The target is a GntR family transcriptional regulator from Betaproteobacteria.

Target sequence: MSKQRPDHPAPARRKPAVRPSSAPAAVAGAPAKRGTTAVDLRIYRAVFNAVMSHRLPPGTHLGEADFCELYQVSRTTVRKALQRLAHDHIIELRPNRGAVIASPTPDEAREIFAARRAIEREIVPLAIANATPASLQRIHAAMAEENAARQSGDRANWIRLGGEFHLLLAELAGNRVLQRFMAELVSRCSLIIALYESPGAHMCGNDEHARLVTLIEEGETVEAVALIEHHLLEIESRLRLRETRRKVKLAEVLDVA

Starting minibinder sequence: MRLYMEDEKISIEIRRAKKRHKKHPVLAYPTEGTTSVLISPGATKKQVEDSIREAGKEFGNEELAEIALEWLEELDEAGLLDWLKKD

Backbone model:
């Protein structure tokens, strides 16, 4: 039986500001009132978010004219955004053929996942050490939104929110350098997953983010680090990276006998 | 240990953390449909009360914070908070 006083009013209707700003930005141009953000950064963010949701798959061609029309900007502004994306390995710039969404090789994928594990081993302890009421509320909200997208069958948002959970941990770790590295690594992992995941495979393990949130709340640093390493190894293990590329030796592939 | 208090429209979950958070012996924050109060080993009742008040201000839920404080007092009077460190 609840011991609440009967005269308590209903709770205030104003929710805490919990909503992540993670709703996918439409690729279509933003209203003019958003012009306080440099347009090249808006283009960068839109492409980044589309890669995170698998709406822009590896190998997709990015036409400068399309961006100019969508955002009502010059080719120079579009090129600035494409150069930033290329610097971050999200796209490849091809001579005379424009830009294409990057397609990491299997060897690059293994290297990227190894780097991500190393960085997240440092991020998780920092996120725990820096925990505040606001950071825990944000972690819980991110997990809840990811679960809701999964349960409703909203696959694009489920994929994006799964990656953004890790970006949130990096933000809460309080190290801007690690945060920048994580943004690059998570987006490149999103491309790798889009490229190599078996059809019908599950994305991030659904219960692993919930388990990680519990460990973070409880301050269980050693266990949280072990879980994040296991989580990332499980994702990698489900990829069809059939080539651990060895140097091809002609003696091995040419039957001289 | 978890203590759960609710009425028709709100709920509060009180938990003991297994490890101490160095900067915040008590963490109070909203989750979907519930307010979580996570109490580190060694926290005092005053620290719990202060954290609930701060959460009410930070998250715009001061009316909920007042209810949580009343429920905390009821739990204390029932002997359910004897594990808190005394001042």

All structures and binding outcomes here are computed predictions rather than measurements.

Problem: How does swapping the binder's Ala17 to Val, Phe59 to Leu and Glu74 to Asp rate as a change to binding?

Solution: Very harmful, the model predicts. In the parent sequence, meaning the best design so far, Phe59 rests against the target's Pro133, Ala134 and Gln137, while the other two positions only graze the target. The mutant has no reliable bound arrangement. Losing the broad aromatic ring is a plausible cause, though that swap is not tested alone.

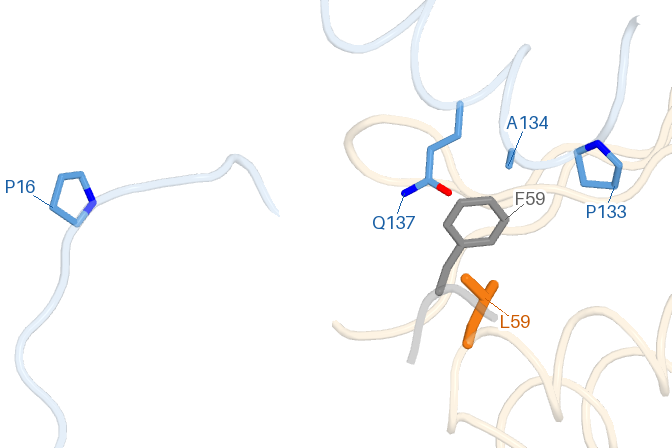
Binder Phe59 to Leu, with the old side chain gray, the new one orange, and target residues including Pro133, Ala134 and Gln137 blue. Here and below, any dashes link polar atoms that lie close in one sampled model; the discussion ignores those that don't recur across predictions.

Problem: Plainly put, does swapping the binder's Glu63 to Tyr and Trp71 to Ala help or harm binding?

Solution: It harms predicted binding, and the mutant's placement becomes uncertain. Neither original residue has a steady contact with the target, so the contacts don't explain the loss. Both sit in the binder's second helix, where removing a bulky tryptophan might unsettle the fold.

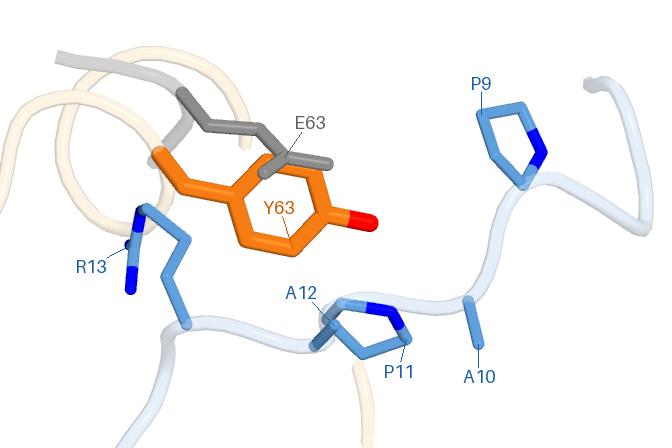
Binder Glu63 to Tyr, shown with the target's Pro9 through Arg13.

Problem: Is swapping the binder's Lys18 to Glu, Leu27 to Ala and Glu74 to Arg likely to strengthen binding?

Solution: No, it is predicted to weaken it greatly, and no convincing complex forms. Binder Lys18 makes a salt bridge with target Glu218 and lies against Glu220, so reversing its charge could cause repulsion. Binder Leu27 covers the target's Thr132, Pro133 and Leu136, a patch alanine is probably too small to fill. Either loss could matter, while binder Glu74 only brushes target Arg5.

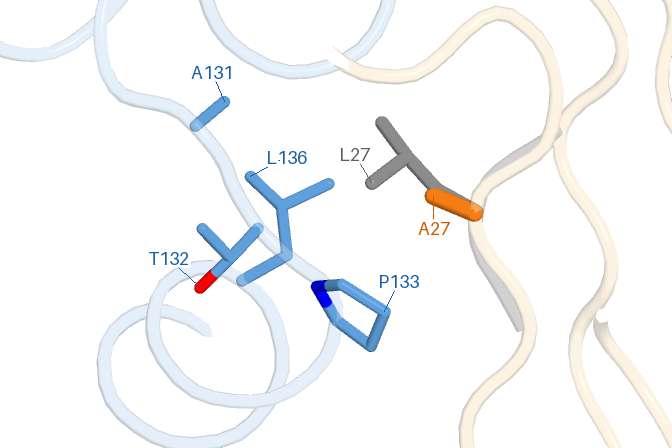
Binder Leu27 to Ala beside the target's Ala131, Thr132, Pro133 and Leu136.

Problem: Will swapping its Ile67 to Thr let the binder engage the target more strongly?

Solution: Yes, more strongly in the prediction, and this mutant becomes the parent sequence. Position 67 lies in the binder's second helix, and neither side chain keeps contact with the target. The binder does shift on the target, so the smaller, more polar threonine may act indirectly through the binder's own packing.

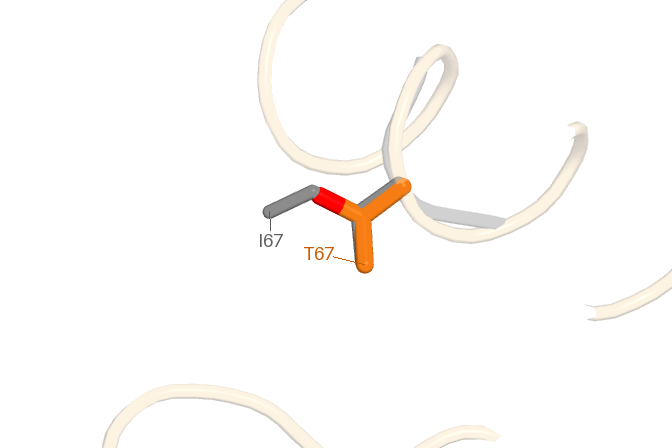
Binder Ile67 to Thr, with no target residue near enough to draw.

Problem: In the computational model, does swapping the binder's Tyr29 to His, Pro30 to Gly, Glu32 to Arg and Glu58 to Met tighten or loosen the complex?

Solution: It loosens the modelled complex sharply, leaving no dependable fit. On the binder's second strand, Tyr29 lies across the target's Pro133, Leu136 and Gln137 and hydrogen bonds to Glu217, while binder Pro30 meets target Gln137. Histidine may be too short to span that surface, and glycine may make the strand floppier. The two replaced glutamates hardly touch the target, but no single swap can be blamed.

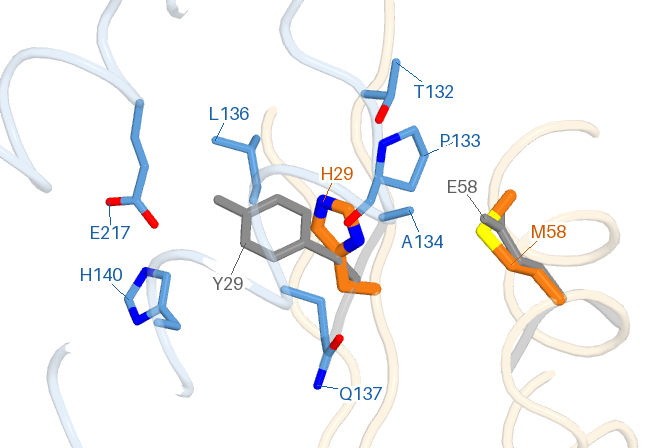
Binder Tyr29 to His and Glu58 to Met, with target residues including Pro133, Leu136, Gln137 and Glu217.

Problem: As a change to binding, how should we rate swapping the binder's Arg16 to Met, Tyr29 to Trp and Phe59 to Ala?

Solution: Strongly harmful, by prediction, and the mutant cannot be placed with confidence. Binder Arg16 has no lasting target contact, but Tyr29 and Phe59 both press on the target's Pro133 and Gln137. Tryptophan is bulkier than tyrosine and lacks its hydroxyl, while alanine removes the other ring entirely. Together they probably spoil the fit against this target helix.

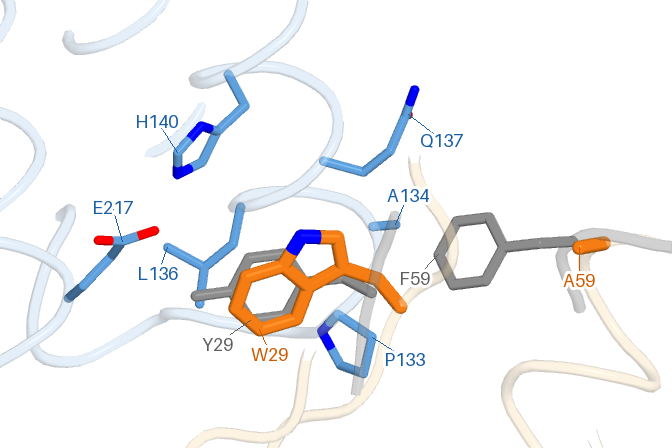
Binder Tyr29 to Trp and Phe59 to Ala near the target's Pro133, Ala134, Gln137 and Glu217.

Problem: Does swapping the binder's Arg2 to Ser, Lys19 to Leu, His21 to Arg and Thr31 to Val help binding or harm it?

Solution: It helps predicted binding, and all four swaps enter the parent sequence. Binder His21 hydrogen bonds to the backbone of target Glu217, whereas Arg21 also reaches the backbones of target Ile128 and Ile216. Arginine's length and multiple hydrogen bond donors suit such a cluster of carbonyls.

Binder Leu19 gives up the lysine's backbone hydrogen bond with target Glu218 and settles against Ile128 and Gly219. As the binder shifts, its Lys18 picks up a backbone bond to target Glu218 and a salt bridge with Glu220. Binder Val31 keeps the contact with target His140, and position 2 stays out of the interface. Arg21 is an appealing explanation, but the gain belongs to the set.

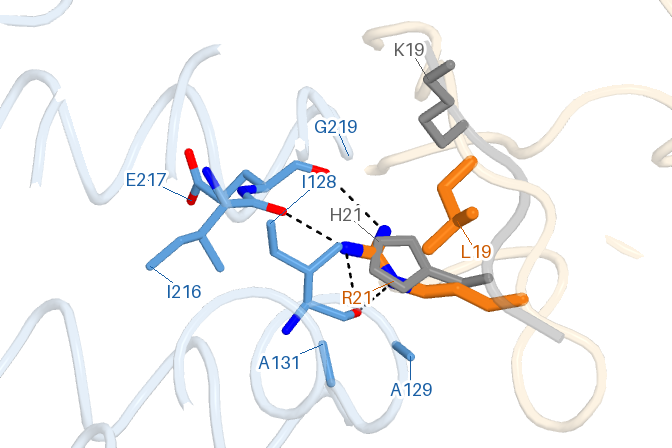
Binder His21 to Arg and Lys19 to Leu, with target residues including Ile128, Ile216, Glu217 and Gly219.

Problem: Is binding likely to strengthen on swapping the binder's Tyr4 to Asp, Leu27 to Ile and Leu38 to Met?

Solution: No, it is expected to weaken severely, with no clear docking position. In the parent sequence, Tyr4 touches target Lys15, Leu27 nestles against target Ala131, Thr132, Pro133 and Leu136, and Leu38 leans on target Glu217. Both leucine swaps stay hydrophobic, so exact shape may matter on these strands, although their effects cannot be separated from that of binder Asp4.

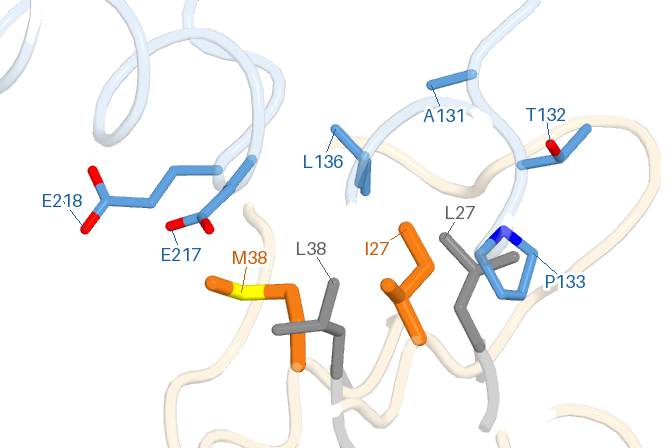
Binder Leu27 to Ile and Leu38 to Met near the target's Thr132, Pro133, Leu136 and Glu217.

Problem: Will the binder engage more strongly after swapping its Arg15 to Leu, His24 to Trp, Leu38 to Ser and Glu63 to Lys?

Solution: No, far less strongly in the model, which finds no trustworthy complex. Binder Arg15 forms a salt bridge with target Glu217, and binder Leu38 sits against the same residue, so the swaps remove both charge and bulk there. Tryptophan may also crowd the spot where binder His24 meets target Thr132 and Pro133. Binder Glu63 has only a glancing contact to lose.

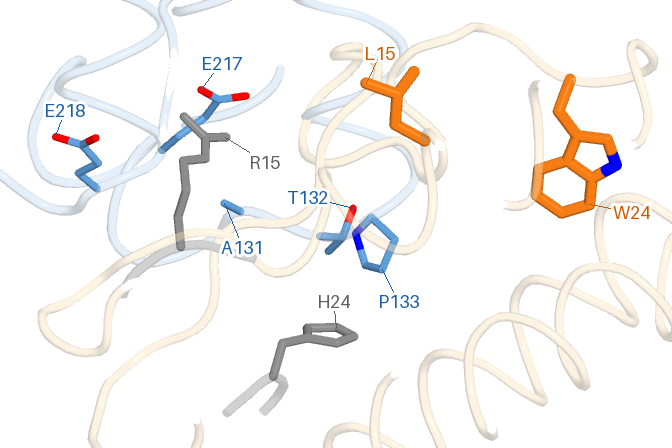
Binder His24 to Trp and Arg15 to Leu beside the target's Thr132, Pro133, Glu217 and Glu218.

Problem: Does swapping the binder's Arg15 to Val, Leu19 to Ala and Glu58 to Gln tighten or loosen the modelled complex?

Solution: It loosens the modelled complex greatly, and the binder's position becomes unclear. Valine cannot replace the salt bridge from binder Arg15 to target Glu217, and alanine offers less surface than leucine to target Ile128 and Gly219. Those losses seem likelier causes than the swap at binder Glu58, which only skims the target.

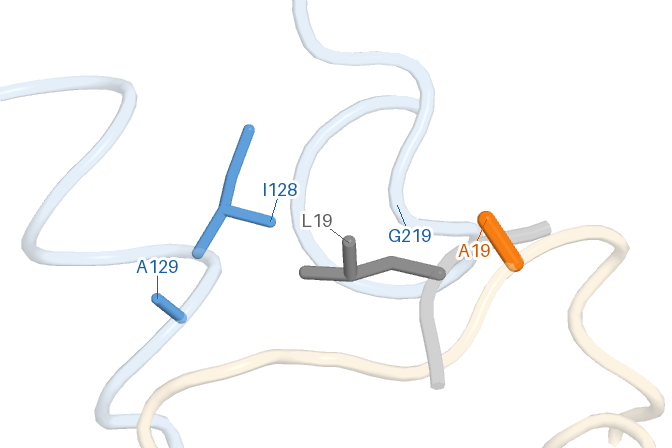
Binder Leu19 to Ala with the target's Ile128, Ala129 and Gly219.

Problem: How does swapping the binder's Glu13 to Gln, Ala28 to Tyr and Val31 to Thr rate for binding?

Solution: Very harmful, according to the prediction, with no settled binding mode. Binder Val31 contacts target His140, but so does threonine in earlier designs, and binder Glu13 has no steady target partner. Suspicion therefore falls on binder Ala28, just within reach of target Pro133, where a large tyrosine may not fit.

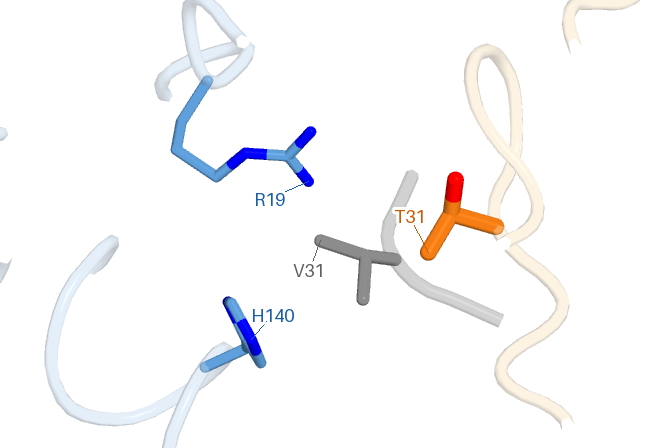
Binder Val31 to Thr with the target's Arg19 and His140.

Problem: In plain terms, does swapping the binder's Ala17 to Pro help or harm binding?

Solution: It harms predicted binding badly. Ala17 sits in a binder loop against target Glu218, and the mutant finds no convincing place on the target. Proline restricts the backbone, perhaps in a way this particular parent sequence cannot accommodate, but the contacts alone don't explain the result.

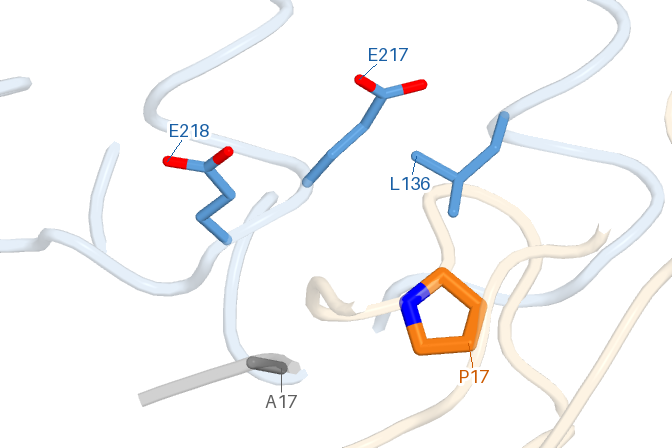
Binder Ala17 to Pro near the target's Leu136, Glu217 and Glu218.

Problem: Is swapping the binder's Tyr4 to Glu and Ala17 to Leu likely to strengthen binding?

Solution: Yes, stronger binding is predicted, and both swaps join the parent sequence. Binder Leu17 keeps the contact with target Glu218, while Glu4 loses the tyrosine's contact with target Lys15. The binder shifts, its Lys18 loses the backbone bond to target Glu218, and its Leu19 leaves target Gly219. These changes are losses, so the contacts don't account for the improvement.

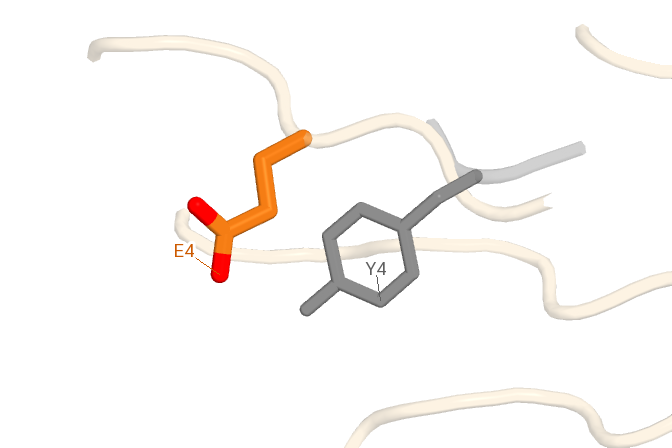
Binder Tyr4 to Glu, with no target residue close enough to show.

Problem: Will swapping its Leu17 to Pro, Thr35 to Met and Glu66 to Lys let the binder grip the target more strongly?

Solution: Yes, more strongly as modelled, and this mutant becomes the parent sequence. Binder Pro17 still rests on target Glu218, and positions 35 and 66 have no steady target contact before or after. With another shift, binder Arg15 adds a salt bridge to target Glu218, Leu19 regains target Gly219, and Leu27 reaches target Ala131.

Proline at 17 is damaging as a lone swap in an earlier parent sequence, so its effect appears to depend on the rest of the binder. It cannot take sole credit here.

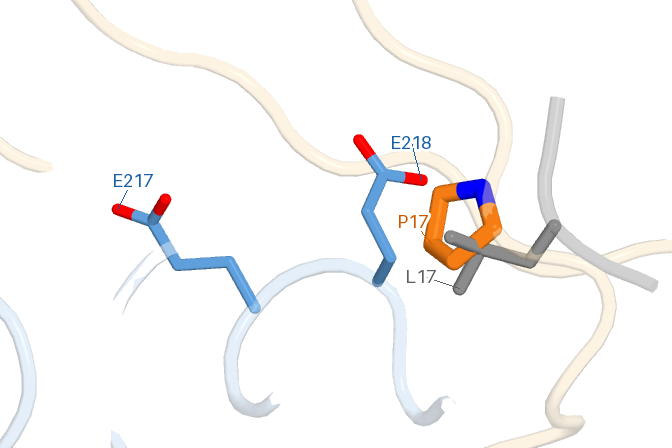
Binder Leu17 to Pro beside the target's Glu217 and Glu218.

Problem: In the model, does swapping the binder's Lys9 to Asn, Ile10 to Gly and Glu32 to Lys tighten or loosen the complex?

Solution: Neither; predicted binding is about the same, and the parent sequence stays. Binder loop positions 9 and 10 make no steady target contact either way, and position 32 loses only a faint touch on target Ala144. The binder shifts, but these side chains seem to contribute little.

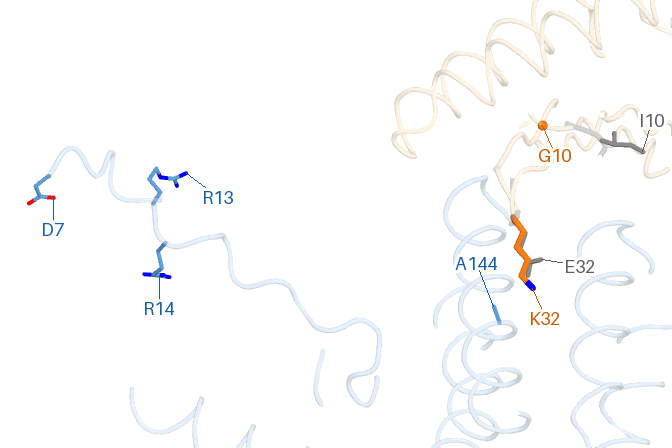
Binder Glu32 to Lys and Ile10 to Gly with the target's Asp7, Arg13, Arg14 and Ala144.

Problem: How would you rate swapping the binder's Pro17 to Tyr, Arg21 to Tyr, Val31 to Tyr and Leu38 to Lys as a change to binding?

Solution: Very harmful in the prediction, with no reliable complex. Tyrosine cannot reproduce the hydrogen bonds from binder Arg21 to the target backbone at Ile128, Ile216 and Glu217. Binder Pro17, Val31 and Leu38 sit against target Glu218, His140 and Glu217 respectively, so added bulk or charge could disturb those fits too.

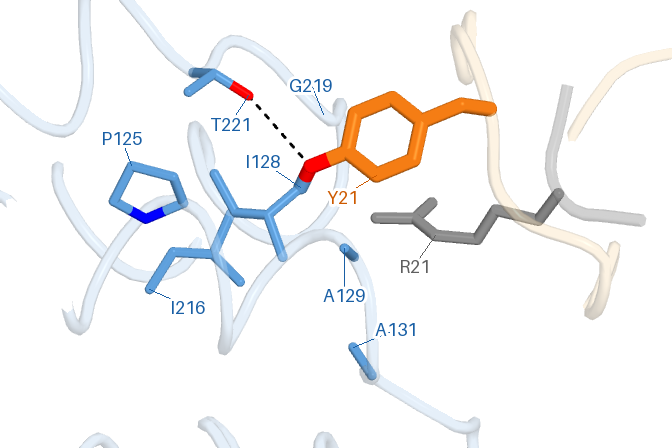
Binder Arg21 to Tyr, with target residues including Ile128, Ala131, Ile216 and Gly219.

The best design overall is the last parent sequence: MSLEMEDEKISIEIRRPKLRRKKHPVLAYPVEGTMSVLISPGATKKQVEDSIREAGKEFGNEELAKTALEWLEELDEAGLLDWLKKD

It carries Arg2 to Ser, Tyr4 to Glu, Ala17 to Pro, Lys19 to Leu, His21 to Arg, Thr31 to Val, Thr35 to Met, Glu66 to Lys and Ile67 to Thr. It is predicted to bind far better than the starting design, with a confidently modelled interface.

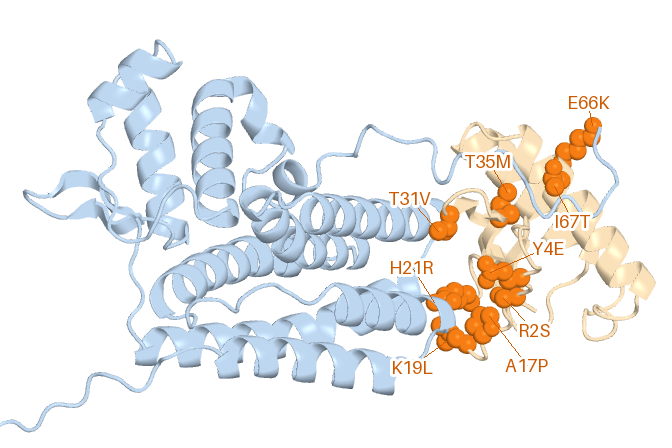
The whole final complex, with the target pale blue, the binder pale orange and side chains that differ from the start as orange spheres.

Along the target's Ala131 to His140, the predictions favor closely fitted, mostly hydrophobic or aromatic binder side chains: histidine at 24, leucine at 27, tyrosine at 29, a compact residue such as valine at 31, and phenylalanine at 59. Around the target's Glu217 and Glu218, they favor binder Arg15 for salt bridges, Arg21 for hydrogen bonds to the backbone and the Tyr29 hydroxyl, supported by leucines at 19 and 38.

They disfavor mutants that shrink or reshape the main packing residues, remove either arginine, or put negative charge at binder position 18, though that evidence comes from combined swaps. Proline at binder position 17 is favored only in some sequences, and swaps away from the interface, such as Ile67 to Thr, can also improve predicted binding.